# Point mutations at a minibinder interface with catechol 2,3-dioxygenase

## The starting design and its site

The starting design was a 67-residue, three-helix minibinder that lay across strands and adjoining loops of its target, catechol 2,3-dioxygenase. All structures and binding effects were predicted computationally, and none was measured experimentally.

Target sequence: MITGGNATIFVANMDASLKFYSEVLGLKVSSHYGDHWATVEAGSFTIGLHPTSEKHPAPGTPGSIMIGLGIDESIDAAAARLKSLGVKDVGEVQRDQGGSFVHFSDLDGNELYLWESAKWS

Starting design: SPEEEREAIEQARRDFRELLNLARLSKDKEYVVDVALDVAALLVEANPVLAEVAARYSREFEEVRNR

Predicted starting complex, target first:
């Protein structure tokens, strides 16, 4: 079951974008590493800010935003269900020490991913 | 405090997970990996308790670069 979401966006100017999200929209800055990466929080929804490059889609154009969806079930079960429901481009499940994720596209080719956090004890 | 250290570790893991996912999907993998390694260095410099998490994820980023 999907329990929440996040977005990652490409930005042209980190400081200007952070000012917009934190001051104009009033979102809390949860991490900030110079011009390299920053996150702001809208409740349980996180927006990650990443500097653009010439090979990335230009900020504010198609492809400049990527959506992640958190789940409370096994990543393998979720990926299998997407395939059984006819999603044709479900990627391979990727696993790391922070959790697991799988990418896919919607009907219009917009890229998304599911993620499952690793348990900690 | 131990609680503050735990929260810092969890935030670092979330940041690295998002950067790793972006690197695997990006059309400019080398750039995203370079940015992520810079984040790792800044993070350890600011809070040495994060050195182990940063080292583990740095190996993951190098793996993405070598594909």
């Amino acid at each position: 079951m999907i329990t929440g979401g996040n977005a990652t966006i490409f930005v042209a100017n980190m400081d200007a974008s952070l000012k917009f999200y934190s001051e104009v929209l009033g979102l809390k800055v949860s991490s900030h590493y110079g011009d390299h990466w920053a996150t702001v929080e809208a409740g349980s929804f996180t927006i990650g800010l990443h500097p653009t490059s010439e090979k990335h889609p230009a900020p504010g154009t198609p492809g400049s935003i990527m959506i992640g969806l958190g789940i409370d079930e096994s990543i393998d079960a979720a990926a299998a269900r997407l395939k059984s429901l006819g999603v044709k481009d479900v990627g391979e499940v990727q696993r790391d020490q922070g959790g697991s994720f799988v990418h896919f596209s919607d009907l219009d080719g917009n890229e998304l991913y599911l993620w499952e956090s690793a348990k900690w004890s | 405090s131990p609680e503050e250290e735990r929260e810092a570790i969890e935030q670092a893991r979330r940041d690295f997970r998002e950067l790793l996912n972006l690197a695997r999907l990006s059309k400019d993998k080398e750039y995203v990996v370079d940015v992520a390694l810079d984040v790792a260095a800044l993070l350890v410099e600011a809070n040495p308790v994060l050195a182990e998490v940063a080292a583990r994820y740095s190996r993951e980023f190098e793996e993405v670069r070598n594909r």

Binder helix 1 ran from target Ser30 and Ser31, past Trp37, to Phe101 and His103. The following loop met target Ser53, Lys55 and His56. Helix 2 covered target Tyr33, His36 and His50, while helix 3 reached the target loop containing Asp96 and Gln97.

In each round, a script introduced one mutation into the parent sequence, meaning the best design so far, and the variant was compared with that parent.

## Helix 2 and the early part of helix 1

Round 1 tested p.Tyr31Asp. Binder Tyr31 lay along target His50, Pro51, Thr52 and Ser53 and hydrogen-bonded to the Thr52 backbone. For this mutation, the model expected binding to fall, and tyrosine was retained. The variant could not be placed reliably on the target. A short, charged aspartate probably could neither cover the same surface as the ring nor reach the backbone.

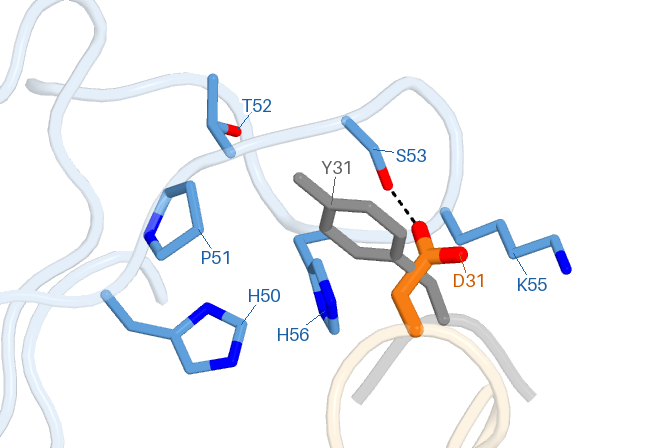
The p.Tyr31Asp site near target His50, Pro51, Thr52 and Ser53, with the old side chain in gray, the new one in orange and target residues in blue. In every panel, a dashed line is a polar contact in that particular model; the text goes by what most predictions agree on, which may be fewer bonds.

In round 2, p.Asp38Asn neutralized a helix 2 residue resting against target His36. When binding was examined for this variant, the predicted result was parity with the parent sequence, which was kept. Asparagine preserved the contact, suggesting that it did not depend on charge. Elsewhere, binder Leu22 lost target Phe10, and binder Asp28 lost target His36's more distant counterpart, His56.

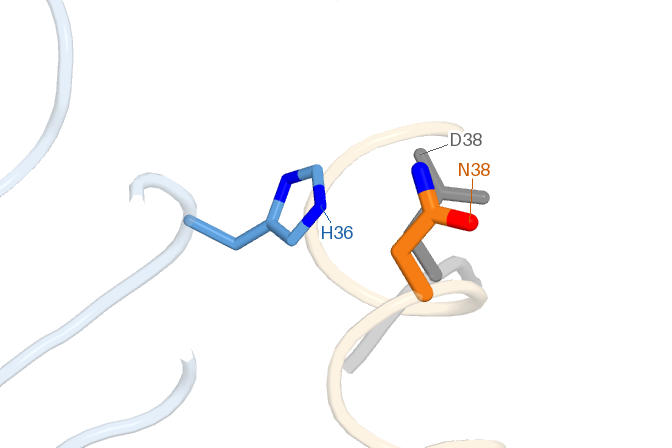
The p.Asp38Asn site beside target His36.

Round 3 introduced p.Glu10Arg in helix 1, where glutamate had no persistent target contact. Computed binding after the mutation was about the same, and it was not carried forward. Arginine found no steady partner either, so the position was probably too remote for charge reversal to matter.

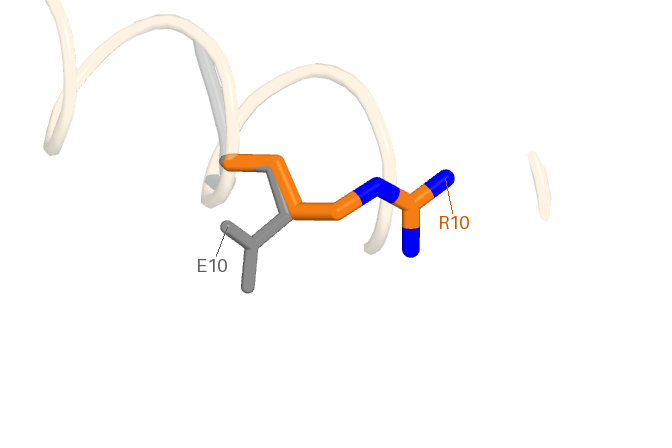
The p.Glu10Arg site, with the old binder overlaid on the new pose and no target residue near enough to draw.

## The connecting loop and the end of helix 1

Round 4 placed p.Lys27Pro in the binder loop, where lysine only grazed target Lys55 and His56. The model expected binding to hold, and the parent sequence stood. Proline settled against target His56 while binder Asp28 lost that contact, and binder Glu60 came against target Asp96. The loop apparently accommodated proline's restricted backbone without benefiting from it.

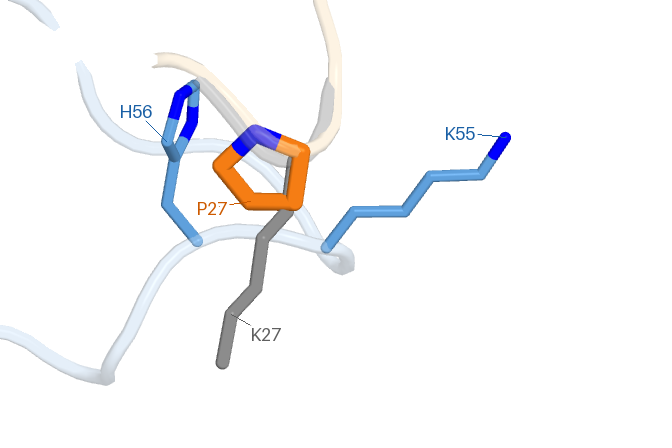
The p.Lys27Pro site with target Lys55 and His56.

Round 5 tested p.Arg24Ser. Binder Arg24 hydrogen-bonded to target Gln94 and leaned on both Gln94 and Phe101. The binding prediction gave parity with the parent sequence, so arginine stayed. Serine touched only target Phe101, which suggested that the Gln94 interaction contributed little, as is common for hydrogen bonds that compete with water.

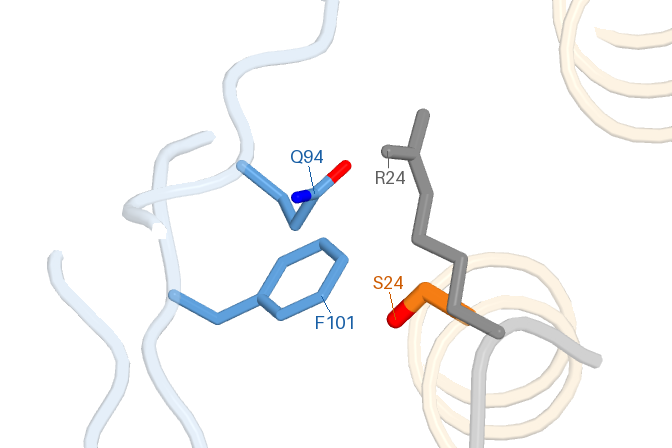
The p.Arg24Ser site with target Gln94 and Phe101.

In round 6, p.Arg24His replaced the same arginine at target Gln94 and Phe101. Modelled binding was essentially unchanged, and histidine was not adopted. It touched both residues without the hydrogen bond. Binder Asn21 gained a hydrogen bond to target His103, and binder Glu60 met target Asp96. Position 24 thus seemed tolerant of quite different polar side chains.

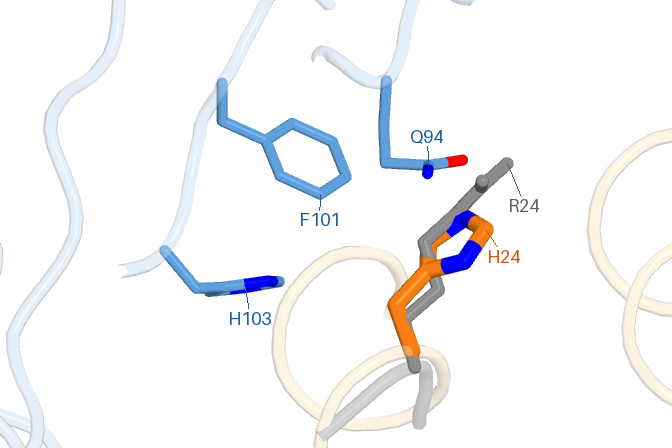
The p.Arg24His site with target Gln94, Phe101 and His103.

## The Trp37 patch and the loop edge

Round 7 introduced p.Leu19Lys at a helix 1 leucine that lay against target Trp37. The model expected binding to fall, and the mutation was dropped. No dependable bound arrangement emerged. Leucine's compact, nonpolar shape probably suited the space beside the indole ring better than a long chain whose charged tip needs water.

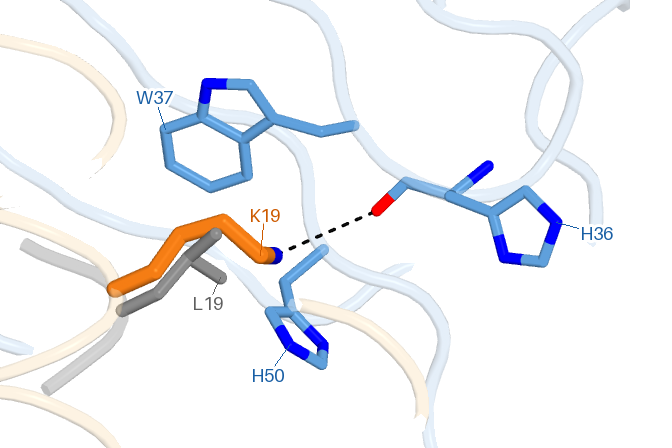
The p.Leu19Lys site with target His36, Trp37 and His50.

Round 8 applied p.Lys27Trp to the loop lysine that brushed target Lys55 and His56. Binding was assessed, and the predicted result was a loss relative to the parent sequence, which was kept. The variant's placement was too uncertain for contacts to explain this. Since proline had been tolerated, tryptophan's bulk was a likelier cause than removal of the charge.

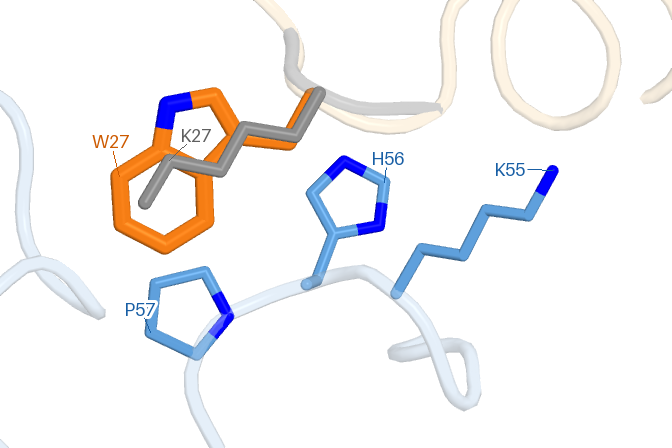
The p.Lys27Trp site with target Lys55, His56 and Pro57.

Round 9 tested p.Asp15Arg. Binder Asp15, in helix 1, hydrogen-bonded to target Ser31, Tyr33 and Trp37 and also rested on the Trp37 ring. Predicted binding afterwards was far weaker, and aspartate was retained. The model found no convincing position for the variant. A short carboxylate can accept hydrogen bonds from clustered donors, a role that the long, positive arginine presumably could not fill.

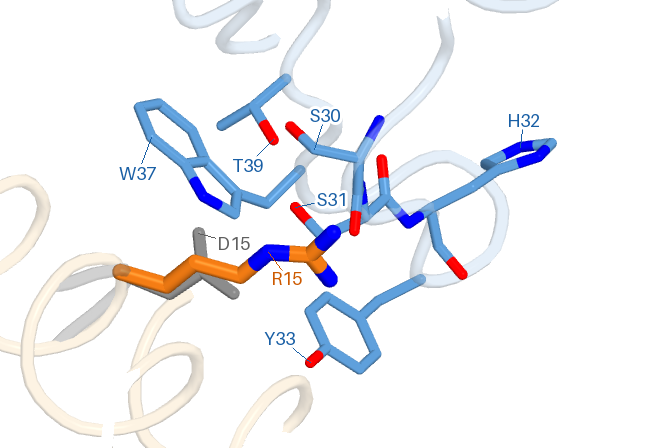
The p.Asp15Arg variant overlaid on the earlier design's pose, near target Ser31, Tyr33 and Trp37.

## The Asp96 loop and neighbouring aromatics

In round 10, p.Glu60Gln altered a helix 3 residue that scarcely reached target Asp96. The model expected binding to hold, and the parent sequence was unchanged. Glutamine lay against target Asp96 and Gln97, while binder Tyr57 lost its hydrogen bond to the target Gly98 backbone. Removing a negative charge near the target aspartate appeared insufficient by itself.

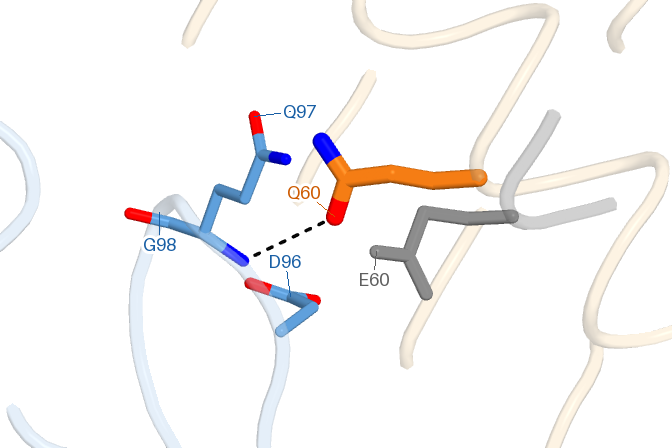
The p.Glu60Gln site with target Asp96, Gln97 and Gly98.

Round 11 introduced p.Asn21Asp where helix 1 met target Phe101 and Tyr113. The computed result for binding was a loss relative to the parent sequence, so asparagine stayed. The variant's contacts could not be assigned with confidence. Because these side chains are nearly identical in size, the likely cost was placing a negative charge against aromatic rings.

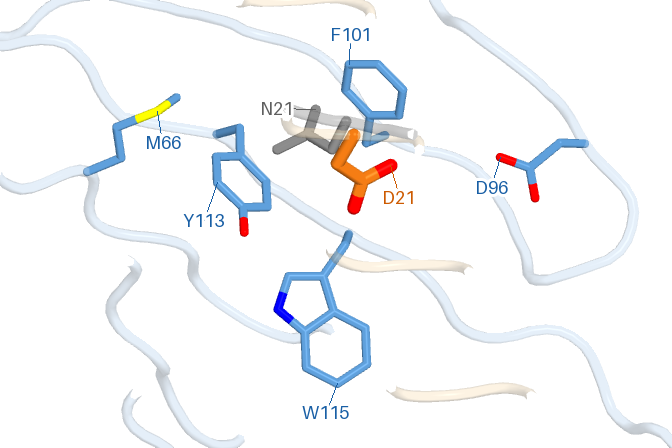
The p.Asn21Asp site with target Met66, Asp96, Phe101, Tyr113 and Trp115.

## Tyr33 and the histidine-lined rim

Round 12 tested p.Leu43Ala, shortening a helix 2 residue that touched target Tyr33. Predicted binding after this mutation was stronger, and the variant became the parent sequence. Alanine still touched Tyr33. Binder Leu22 exchanged target Phe10 for Trp37, binder Asp15 lost its hydrogen bond to target Tyr33, and binder Asp28 no longer rested on target His56. These contacts did not explain the gain, although a smaller residue may have eased crowding.

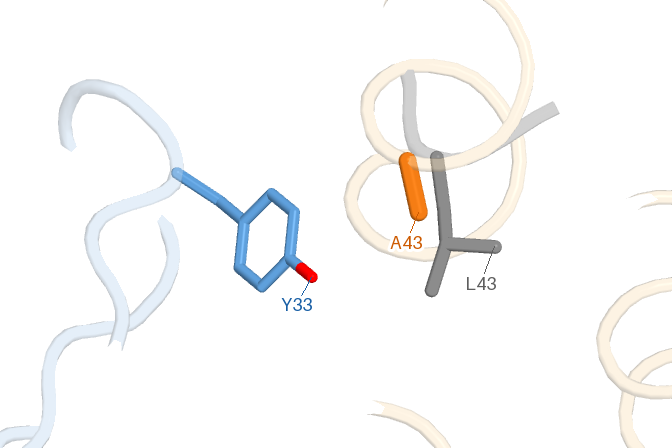
The p.Leu43Ala site beside target Tyr33.

In round 13, p.Val35Thr put a hydroxyl on a helix 2 side chain lying against target His36 and His50. The model expected binding to hold, and valine was kept. Threonine maintained both contacts, and binder Tyr57 gained one with target Gln97. The branched shape common to both side chains probably mattered more than polarity.

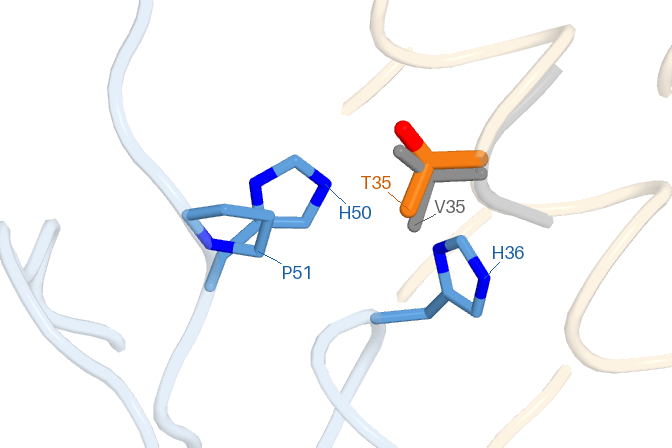
The p.Val35Thr site with target His36, His50 and Pro51.

Round 14 applied p.Ser26Thr to a loop serine hydrogen-bonded to target His56. Examination of binding gave predicted parity with the parent sequence, so serine remained. Threonine kept the bond, suggesting that either hydroxyl would serve. Binder Leu22 shifted from target Trp37 to Phe10, binder Glu18 lost hydrogen bonds to target Thr8 and Tyr113, and binder Glu60 met the like-charged target Asp96.

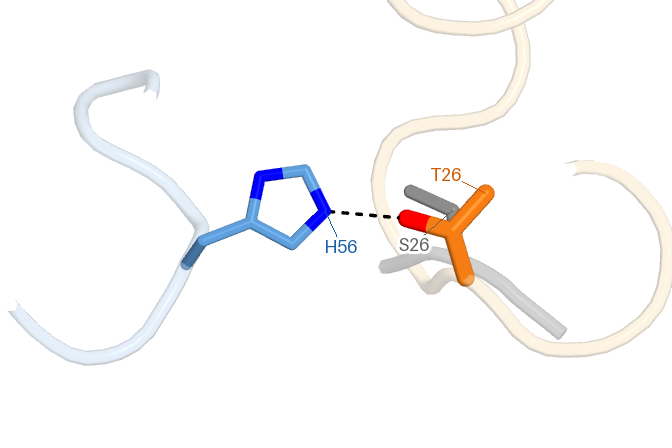
The p.Ser26Thr site beside target His56.

## The central strands and the helix 3 edge

Round 15 tested p.Glu18Met. In the parent sequence, this helix 1 glutamate hydrogen-bonded to target Thr8 and Tyr113 and touched Trp37. Modelled binding afterwards was stronger, and the mutation was carried forward with p.Leu43Ala. Methionine lay against target Asn6, Trp37 and Thr46. Binder Arg67 gained a hydrogen bond to target Gln94, binder Glu60 contacted target Asp96, and binder Leu22 left target Trp37. A flexible, nonpolar chain plausibly filled the space without the cost of stripping water from a carboxylate.

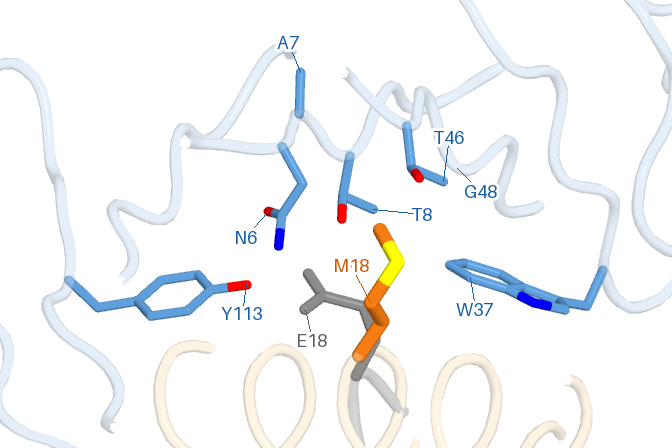
The p.Glu18Met site near target Asn6, Thr8, Trp37, Thr46 and Tyr113.

In round 16, p.Leu19Phe enlarged the binder leucine beside target Trp37. The model expected binding to fall, and leucine was retained. Phenylalanine reached target His50 as well as Trp37, and binder Tyr57 met target Trp120, so the added contacts brought no advantage. Together with the lysine variant, this suggested that the position needed leucine's size and shape as well as its hydrophobicity.

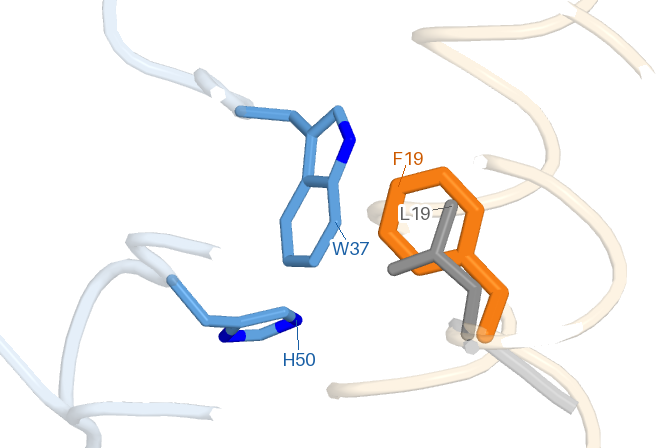
The p.Leu19Phe site with target Trp37 and His50.

Round 17 introduced p.Glu60Phe in helix 3, where glutamate now rested against target Asp96. The binding prediction showed a gain over the parent sequence, and the mutation was adopted. Phenylalanine covered target Gln97 and Gly98. Binder Arg17 gained contact with target Trp120 and binder Leu20 with target Gly98, while binder Leu22 lost target Met66. Since glutamine had made no clear difference in an earlier parent, the ring's broad surface probably contributed more than charge removal alone.

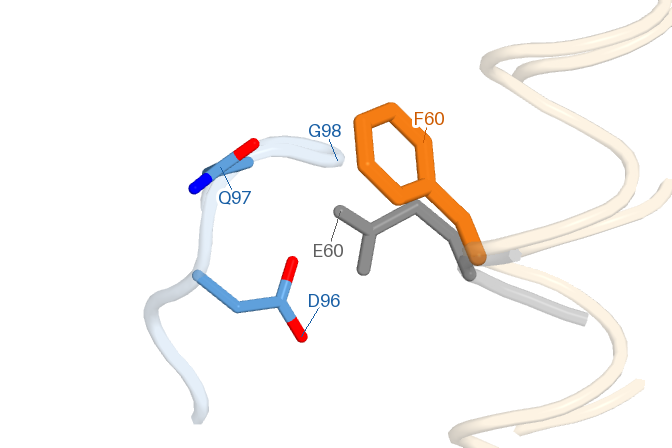
The p.Glu60Phe site with target Asp96, Gln97 and Gly98.

Round 18 tested p.Leu22Lys at a helix 1 leucine seated on target Thr8, Phe10 and His50. Computed binding after the mutation was weaker, and leucine stayed. Lysine kept target Thr8 and Phe10 but exchanged His50 for Met66. Binder Val32 replaced binder Tyr31 against target His50, and binder Val35 reached target Pro51. The charge was probably poorly accommodated in these largely nonpolar surroundings.

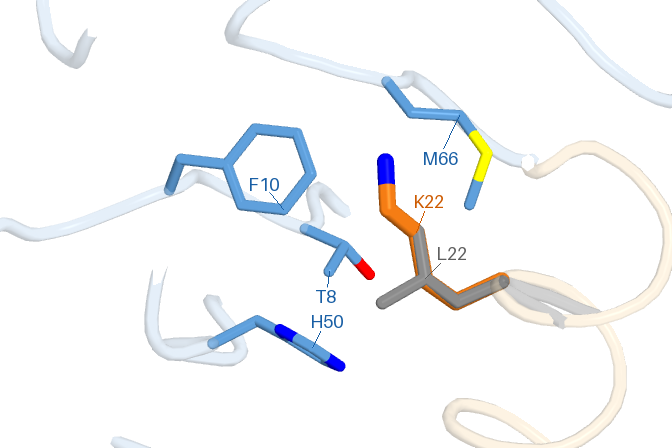
The p.Leu22Lys site with target Thr8, Phe10, His50 and Met66.

## The interface as a whole

The best design was p.Glu18Met + p.Leu43Ala + p.Glu60Phe, which ranked far above the starting design in predicted binding and had a confidently modelled interface.

Final design: SPEEEREAIEQARRDFRMLLNLARLSKDKEYVVDVALDVAALAVEANPVLAEVAARYSRFFEEVRNR

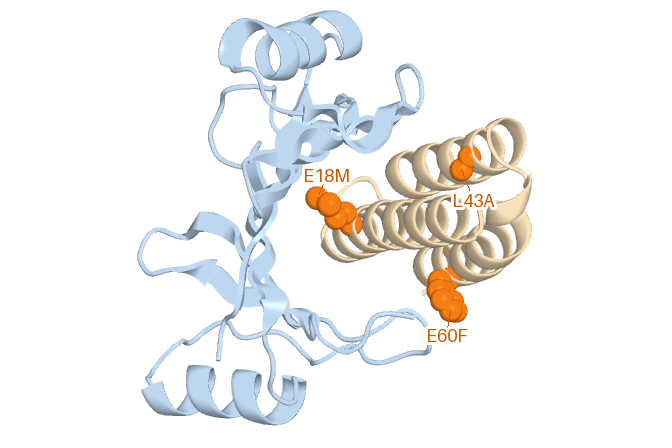
The whole final complex, with the target in pale blue, the binder in pale orange and side chains that differ from the start as orange spheres.

The predictions favored a binder whose first helix presented uncharged side chains to the target's central strands: methionine at position 18, leucines at 19 and 22, and a neutral amide at 21. Around this core, they favored binder Asp15 hydrogen-bonding to target Ser31 and Trp37, and binder Tyr31 spanning target His50 to Ser53. At the edges, they preferred a small residue at binder position 43, against target Tyr33, and an aromatic ring at 60, over target Gln97 and Gly98.

Binder positions 10, 24, 26, 35 and 38 tolerated the substitutions tried. The changes to avoid, according to the predictions, were charged residues at 18, 19, 21, 22 or 31, bulky rings at 19 or 27, and above all arginine in place of Asp15.